The target is a DUF2158 domain-containing protein from Pseudomonadota, possibly just one domain of it.

Target sequence (residues carry no prefix): MSNDSLFSVGDIVTLKSGGPAMTVMEVNTEPNIDIDGDIEIDANGRTVYVPNGNYTCQWFAGKKLESGVFPKESLLAVENNK

Starting antibody Fv (heavy chain H: and light chain L:, each numbered sequentially): VH: QVQLQESGPGLVKPSETLSLTCTVSGFSSSSYSIHWVRQAPGKGLEWLGVINKKGITSYNTPFTSRLTISVDTSKNQFSLKLSSVTAADTAVYYCARMTDTAFAHWGQGTLVTVSS VL: EIVLTQSPDFQSVTPKEKVTITCRASQSIGSKLHWYQQKPDQSPKLLIKHASTLESGIPSRFSGSGSGTDFTLTINSLEAEDAATYYCQQVIDQPLTFGQGTKLEIK

Folding the sequences together gives this model.
């Protein structure tokens, strides 16, 4: 499966507009489309998936765990040693 | 101009093999995937399977033991064989070309009736 | 397997009115949903790709919206020729599946 994702599960990110640090919980995927517009299938007949540019993230709002889906363009990596 | 046309016998006896051909023009059978879809009278659409440009097939689960999809690139023809048919296999059978993940091109469909 | 549930199953509609058909997926499919129109004794015809992209040659009165699990096909001013059955289709995962269909009739 092709993997050109910008972030990985476990990465800490924040929105470019601010807000809390969030944990990437899922690299969201979609079927890979070849140049002719066909859905790519592997040798076993299974759909080949690639990252779609979105990430499922979690964060705490107070004590409540929240989850959401964010496009990569809205996210910044959070460096661990600032 | 992309065209697809299904052909085959309209009547098949129970327990026999349903055999259909999809003849294509306006594109090379070696360059695109072809899907088979059927529709029982008065019912919805059911995806049967696909053969891709590399000849790799994938079949909908209920059909894995009975369905064979193949291609003869020298004739620009795709074939569907469904073995051990029953009345439940009575349907209009379509071949379709996928482009941009959607079926933009369909054959006209051919009705196959399974009856004694 | 991903189940697509359309609503309503049937609708009788006056010409020039707005028609809304919904399609709900049993799990998220992003935008990987297409809409087809099928008239009696004809093959399905592609209307909308990727939830919202109008196929070339399709009248602009047709539009689609939605993502995730909830999708809508809208006909803004119904014409008599739009009497047909409409199907949604998901292409995120095999088996590829269609909704059960929505039949539109003209009053």
């Amino acid at each position: 499966m092709s993997n050109d994702s910008l972030f990985s599960v476990g990465d800490i990110v924040t929105l470019k507009s601010g807000g809390p640090a969030m944990t990437v919980m899922e690299v969201n995927t979609e079927p890979n489309i070849d140049i002719d517009g066909d859905i790519e299938i592997d040798a076993n007949g299974r759909t080949v998936y690639v990252p779609n540019g979105n990430y499922t993230c979690q964060w705490f709002a107070g004590k409540k765990l929240e989850s959401g889906v964010f496009p990569k363009e809205s996210l910044l990596a959070v460096e661990n040693n600032k | 101009q992309v065209q697809l046309q299904e052909s085959g016998p309209g009547l098949v006896k129970p327990s026999e093999t349903l055999s259909l051909t999809c003849t294509v023009s306006g594109f090379s059978s070696s360059s695109y995937s072809i899907h088979w879809v059927r529709q029982a009278p008065g019912k919805g659409l059911e995806w049967l399977g696909v053969i891709n440009k590399k000849g790799i097939t994938s079949y909908n689960t209920p059909f894995t033991s009975r369905l064979t999809i193949s291609v003869d690139t020298s004739k620009n023809q795709f074939s569907l064989k469904l073995s051990s048919v029953t009345a439940a296999d009575t349907a209009v059978y379509y071949c379709a070309r996928m482009t941009d993940t959607a079926f933009a091109h369909w054959g006209q469909g051919t009705l196959v009736t399974v009856s004694s | 397997e991903i189940v697509l549930t359309q609503s309503p199953d049937f609708q009788s509609v006056t010409p020039k009115e707005k028609v809304t058909i919904t399609c709900r997926a049993s799990q998220s499919i992003g935008s990987k949903l297409h809409w087809y129109q099928q008239k009696p004794d004809q093959s399905p015809k592609l209307l909308i790709k990727h939830a919202s992209t109008l196929e070339s040659g399709i009248p602009s009165r047709f539009s689609g919206s939605g993502s995730g699990t909830d999708f809508t096909l809208t006909i803004n001013s119904l014409e008599a020729e739009d009497a047909a059955t409409y199907y949604c289709q998901q292409v995120i995962d095999q088996p590829l599946t269609f909704g059960q269909g929505t039949k539109l009739e003209i009053k």

All structures and outcomes here are computed predictions, and none has been tested in the laboratory.

## Round 1: H:Ser33Lys + L:Asp93Ile

This pair is predicted to diminish binding sharply. Originally, the backbone of H:Ser33 hydrogen-bonds to target Asp38, and L:Asp93 bonds to target Tyr49. The variant cannot be placed reliably on the target, so contacts cannot show which mutation is responsible. The starting design remains the parent sequence.

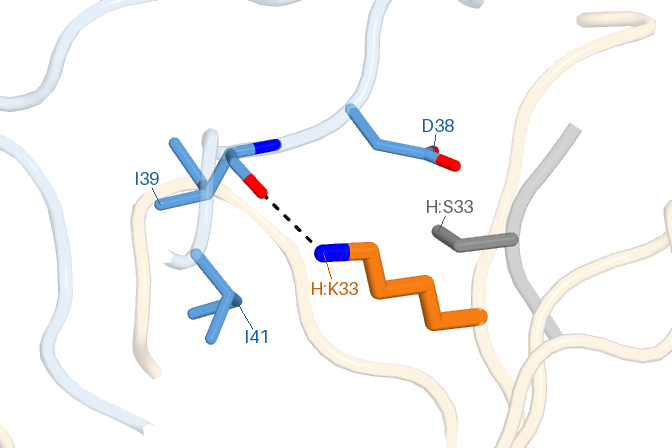
H:Ser33Lys near target Asp38, Ile39 and Ile41, with the old side chain gray, the new one orange and target residues blue. The close-ups each come from a single predicted structure, whose polar contacts are dashed; the text counts only contacts that most of the models share.

## Round 2: H:Ser33Asn + L:Ile92Trp

Computed binding goes up. H:Asn33 rests against Asp38 and hydrogen-bonds to it through its side chain. In CDR-L3, tryptophan keeps isoleucine's contact with Pro31 and backbone bond to Tyr49, while adding packing against Glu30 and Tyr49. Elsewhere, H:His35 gains a bond to Asp38, and H:Lys53 loses its salt bridge to Asp34.

The broad ring plausibly covers this patch better, though neither mutation can be credited alone. Both enter the parent sequence.

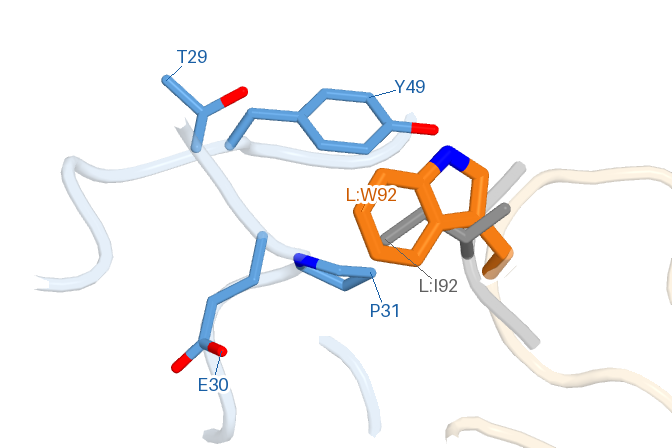
L:Ile92Trp with target Thr29, Glu30, Pro31 and Tyr49.

## Round 3: H:Ser31Gly + H:Asn33Arg

Predicted binding is reduced, and the pair is dropped. Position H:31 only grazes Asp36 with either residue. Arginine replaces asparagine's hydrogen bond with salt bridges to Asp34 and Asp38. These look attractive, but the cost of accommodating a long charged side chain, or glycine's added flexibility, may outweigh them.

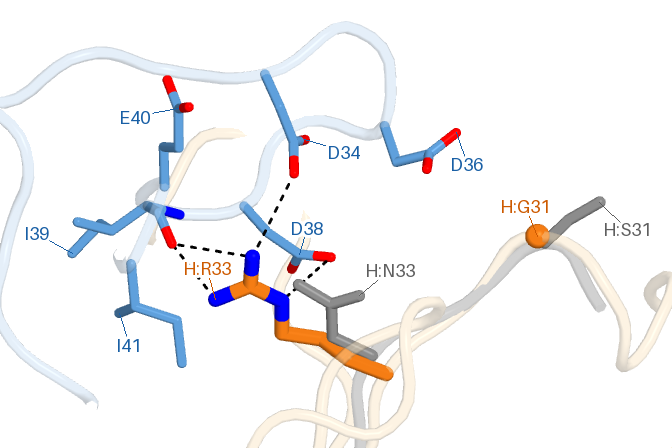
H:Ser31Gly + H:Asn33Arg beside the target loop containing Asp34, Asp36 and Asp38.

## Round 4: H:Asn33Ala

Alanine is predicted to boost binding. It still lies against Asp38 but gives up the hydrogen bond, and a backbone bond between H:Asp100 and Gly37 also disappears. The contacts do not explain the gain; perhaps a methyl group fits more easily and has less bound water to shed than an amide. H:Ala33 is carried forward.

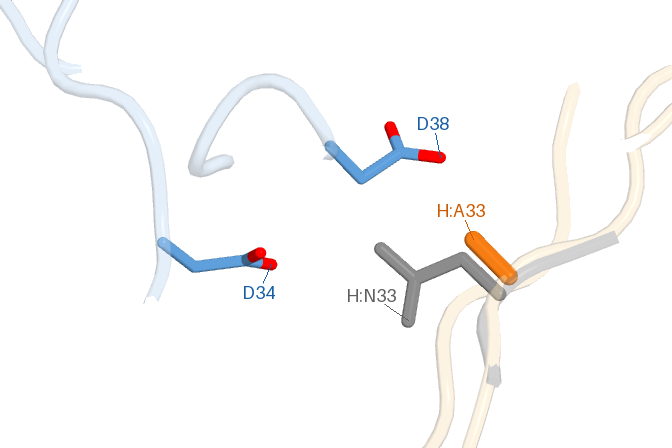
H:Asn33Ala with target Asp34 and Asp38.

## Round 5: L:Lys32Trp

Predicted binding is improved. Lysine at this CDR-L1 position only brushes Pro31 and Ile33, whereas tryptophan packs against both, as well as Glu30 and Ile39. A rigid aromatic face probably suits this largely nonpolar patch better than a flexible, charged chain. Although L:Asp93 loses a hydrogen bond to Thr47, the variant becomes the parent sequence.

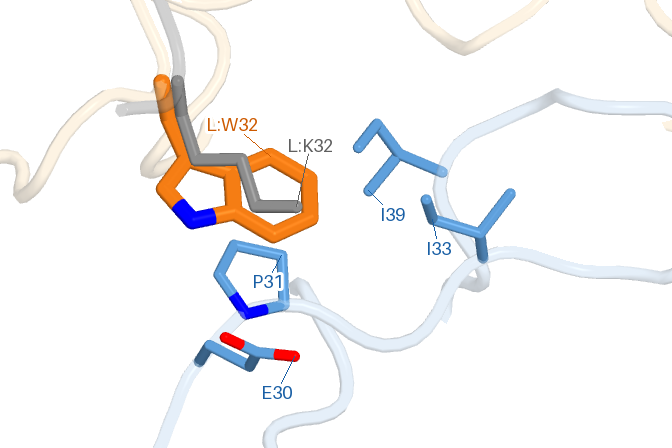
L:Lys32Trp with target Glu30, Pro31, Ile33 and Ile39.

## Round 6: H:Thr101Ser + L:Trp32Tyr

Computed binding stays about level. In CDR-H3, serine preserves threonine's contacts with Ile33 and Ile39 and its backbone bond to Gly37. Tyrosine covers most of tryptophan's patch, losing Ile39 but hydrogen-bonding to Glu30. These conservative changes seem tolerated together, but neither is adopted.

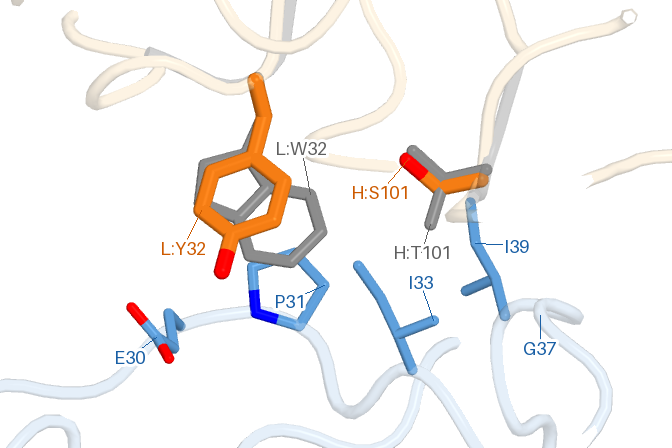
H:Thr101Ser + L:Trp32Tyr with target Glu30, Pro31, Ile33, Gly37 and Ile39.

## Round 7: H:Ser58Asp

With aspartate here, computed binding goes down. The CDR-H2 serine hydrogen-bonds to the backbone of Gly45; aspartate touches Gly45 without that bond. A likely reason is that a carboxylate cannot donate a hydrogen bond as a hydroxyl can. Among other shifts, L:Trp32 loses contact with Ile39. Serine stays.

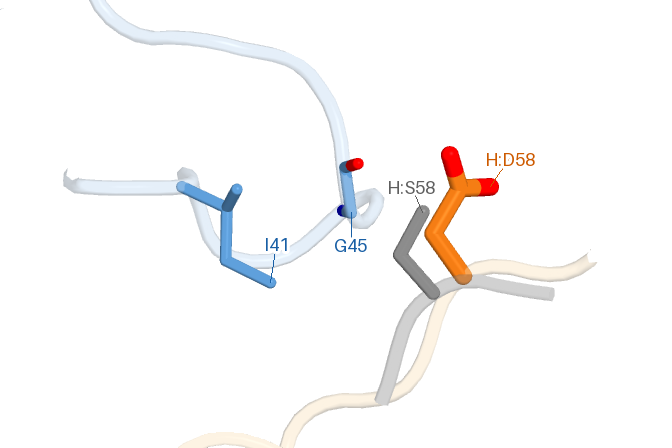
H:Ser58Asp with target Ile41 and Gly45.

## Round 8: H:Ser31Lys

Predicted binding is essentially unchanged. Like serine, lysine hardly reaches Asp36, so its positive charge apparently finds no useful partner despite the acidic loop nearby. The parent sequence is retained.

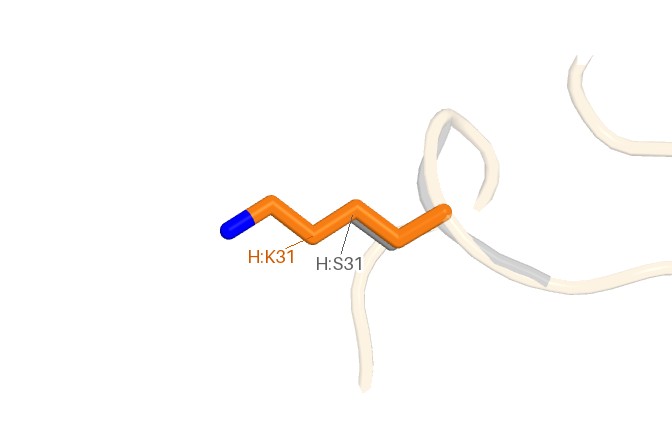
H:Ser31Lys, with no target residue near enough to be drawn.

## Round 9: L:Val91Tyr

This mutation is predicted to diminish binding and is set aside. Tyrosine contacts Ile39 as valine does, but H:Thr101 and L:Trp32 both lose their hold on that residue. The larger ring may crowd out its neighbors.

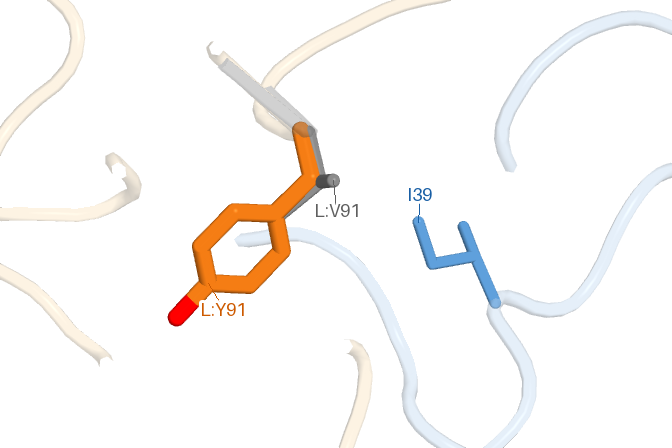
L:Val91Tyr with target Ile39.

## Round 10: L:Asp93Gly

There is little change in computed binding. Glycine gives up aspartate's hydrogen bond to Tyr49 and only skims Thr47 and Tyr49, while L:Gln94 loses its backbone bond to Thr47. These bonds appear to contribute little on balance. The parent sequence keeps aspartate.

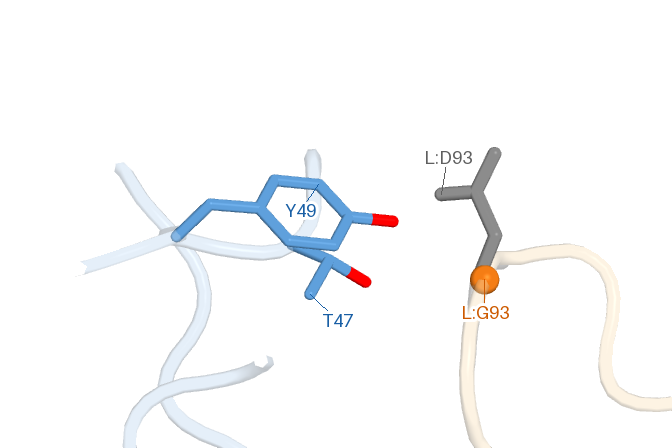
L:Asp93Gly with target Thr47 and Tyr49.

## Round 11: H:Ala33His + H:Ser58Ile

Predicted binding is greatly reduced, and neither mutation is kept. Histidine adds hydrogen bonds to Asp34 and Asp38 that alanine lacks. Isoleucine loses serine's bond to Gly45 and leans on Ile41, while H:Asn52 and H:Ile56 lose contact with Ile41. Extra bulk at either site may disturb how CDR-H2 sits, but the effects cannot be separated.

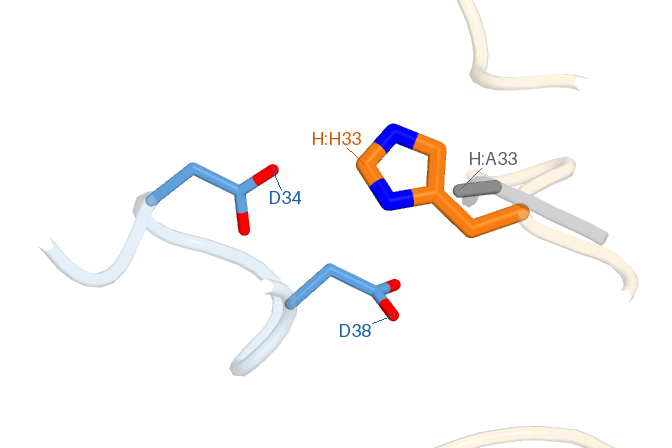
H:Ala33His with target Asp34 and Asp38.

## Round 12: L:Asp93Asn

Asparagine leaves predicted binding about where it was. It keeps aspartate's hydrogen bond to Tyr49 without the charge. Taken with the glycine variant, this suggests that neither charge nor bond matters much here. The parent sequence stands.

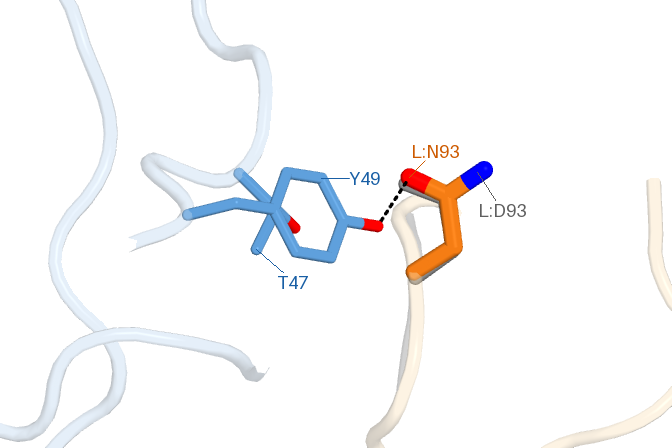
L:Asp93Asn with target Thr47 and Tyr49.

## Round 13: H:Met98Trp

Computed binding goes down steeply. The CDR-H3 methionine nestles against Asp38 and Ile39, while the tryptophan variant yields no dependable model of the complex. The rigid ring may be too large for a space that suits a flexible chain. Methionine is retained.

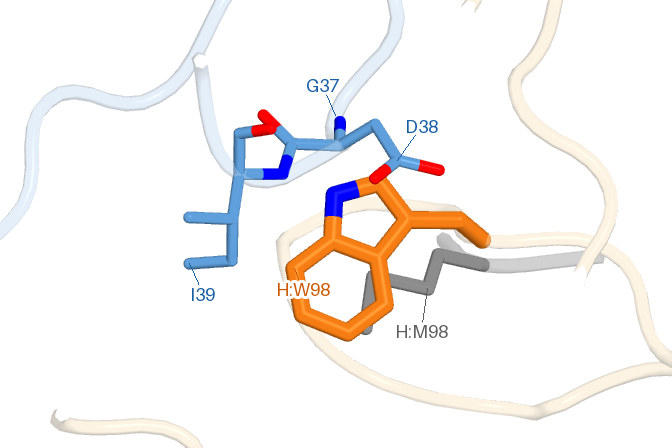
H:Met98Trp laid onto the parent sequence's pose, with target Gly37, Asp38 and Ile39.

## Round 14: H:Ser58Glu

Glutamate is predicted to diminish binding and is not adopted. Like aspartate, it touches Gly45 but loses serine's hydrogen bond, and L:Trp32 again parts from Ile39. A longer reach apparently does not make up for the missing hydroxyl.

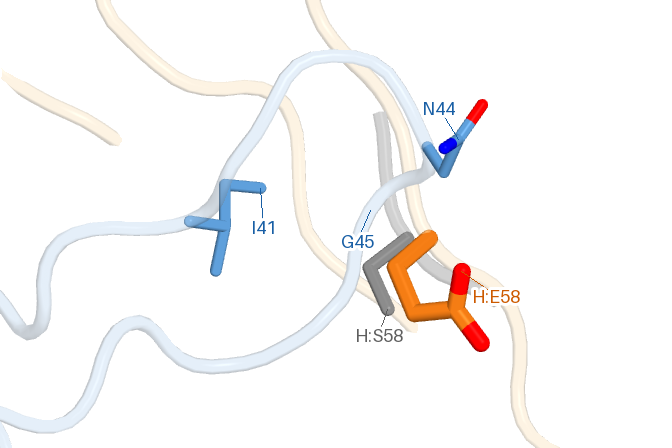
H:Ser58Glu with target Ile41, Asn44 and Gly45.

## Round 15: H:Tyr32Lys

Computed binding holds roughly steady. Tyrosine in CDR-H1 lies against Asp36; lysine instead bonds to the Asp36 backbone and forms a salt bridge with Asp38. The polar gains may simply offset the lost ring contact. Tyrosine remains in the parent sequence.

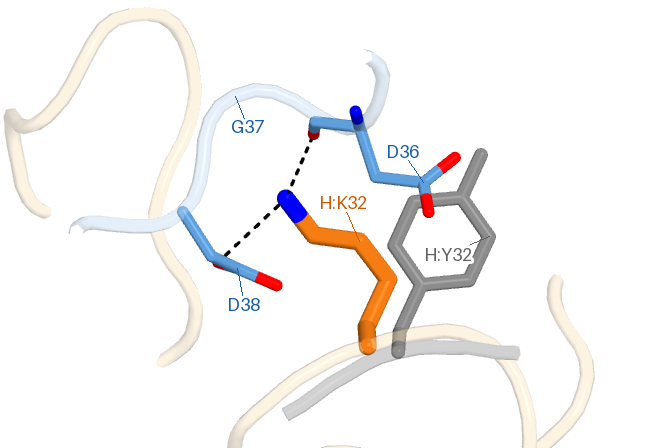
H:Tyr32Lys with target Asp36, Gly37 and Asp38.

## Round 16: H:Met98Asp

Predicted binding is strongly reduced, so the mutation is discarded. No trustworthy arrangement emerges to compare with methionine's packing against Asp38 and Ile39. Aspartate presumably removes nonpolar contact with Ile39 and brings a repelling charge close to Asp38.

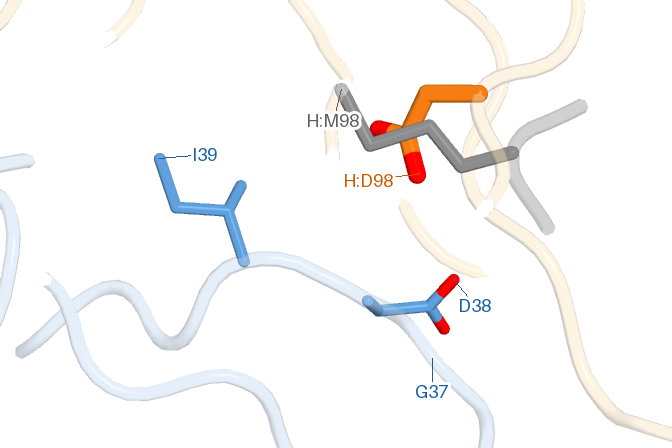
H:Met98Asp laid onto the parent sequence's pose, with target Gly37, Asp38 and Ile39.

## Round 17: H:Thr101Tyr + L:Trp92Thr

For this pair, computed binding goes down. H:Tyr101 keeps the Ile33 contact and Gly37 backbone bond but loses Ile39. L:Thr92 retains the backbone bond to Tyr49 without tryptophan's packing against Glu30, Pro31 and Tyr49. Either loss could be responsible, and the parent sequence is unchanged.

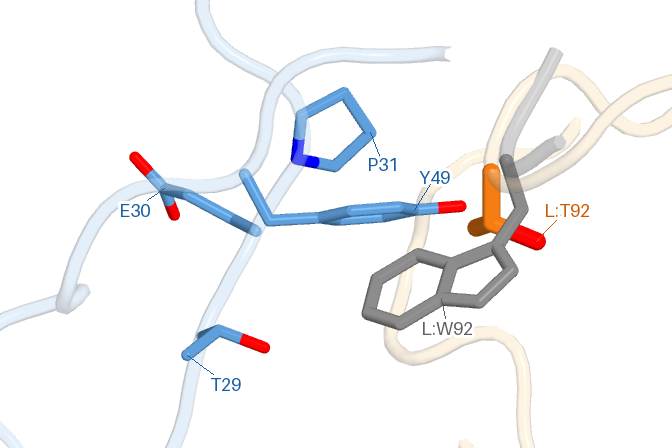
L:Trp92Thr with target Thr29, Glu30, Pro31 and Tyr49.

## The resulting design

The best design is the round 5 variant, which carries H:Ser33Ala + L:Lys32Trp + L:Ile92Trp relative to the start. Its predicted binding is greatly improved, and its interface is modelled with moderate confidence.

Final sequence: VH: QVQLQESGPGLVKPSETLSLTCTVSGFSSSSYAIHWVRQAPGKGLEWLGVINKKGITSYNTPFTSRLTISVDTSKNQFSLKLSSVTAADTAVYYCARMTDTAFAHWGQGTLVTVSS VL: EIVLTQSPDFQSVTPKEKVTITCRASQSIGSWLHWYQQKPDQSPKLLIKHASTLESGIPSRFSGSGSGTDFTLTINSLEAEDAATYYCQQVWDQPLTFGQGTKLEIK

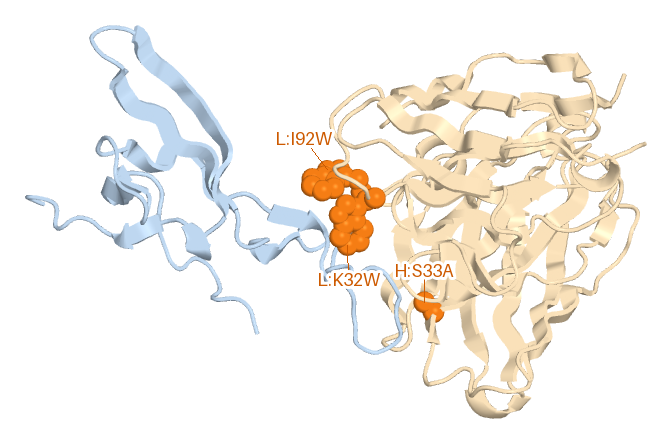
The final complex, with the target pale blue, the binder pale orange and side chains that differ from the start as orange spheres.

The predictions favor aromatic cover over target Glu30, Pro31, Ile33 and Tyr49, with tryptophan (or perhaps tyrosine) at L:32 and, judging only from paired mutations, tryptophan at L:92. Around Ile39 they prefer the moderate sizes of H:Met98, L:Val91 and H:Thr101, whose backbone also bonds to Gly37. Facing Asp38, a small alanine at H:33 does best, with H:His35 supplying a hydrogen bond. In CDR-H2, H:Asn52 and H:Ile56 cover Ile41, and H:58 favors a serine that bonds to Gly45.

The predictions argue against tryptophan or aspartate at H:98, tyrosine at L:91 and acidic residues at H:58. Large residues at H:33 are also suspect, though each came with a second mutation. Positions H:31, H:32 and L:93 tolerate the single changes tried, and despite the target's acidic loop, no variant that adds positive charge improves computed binding.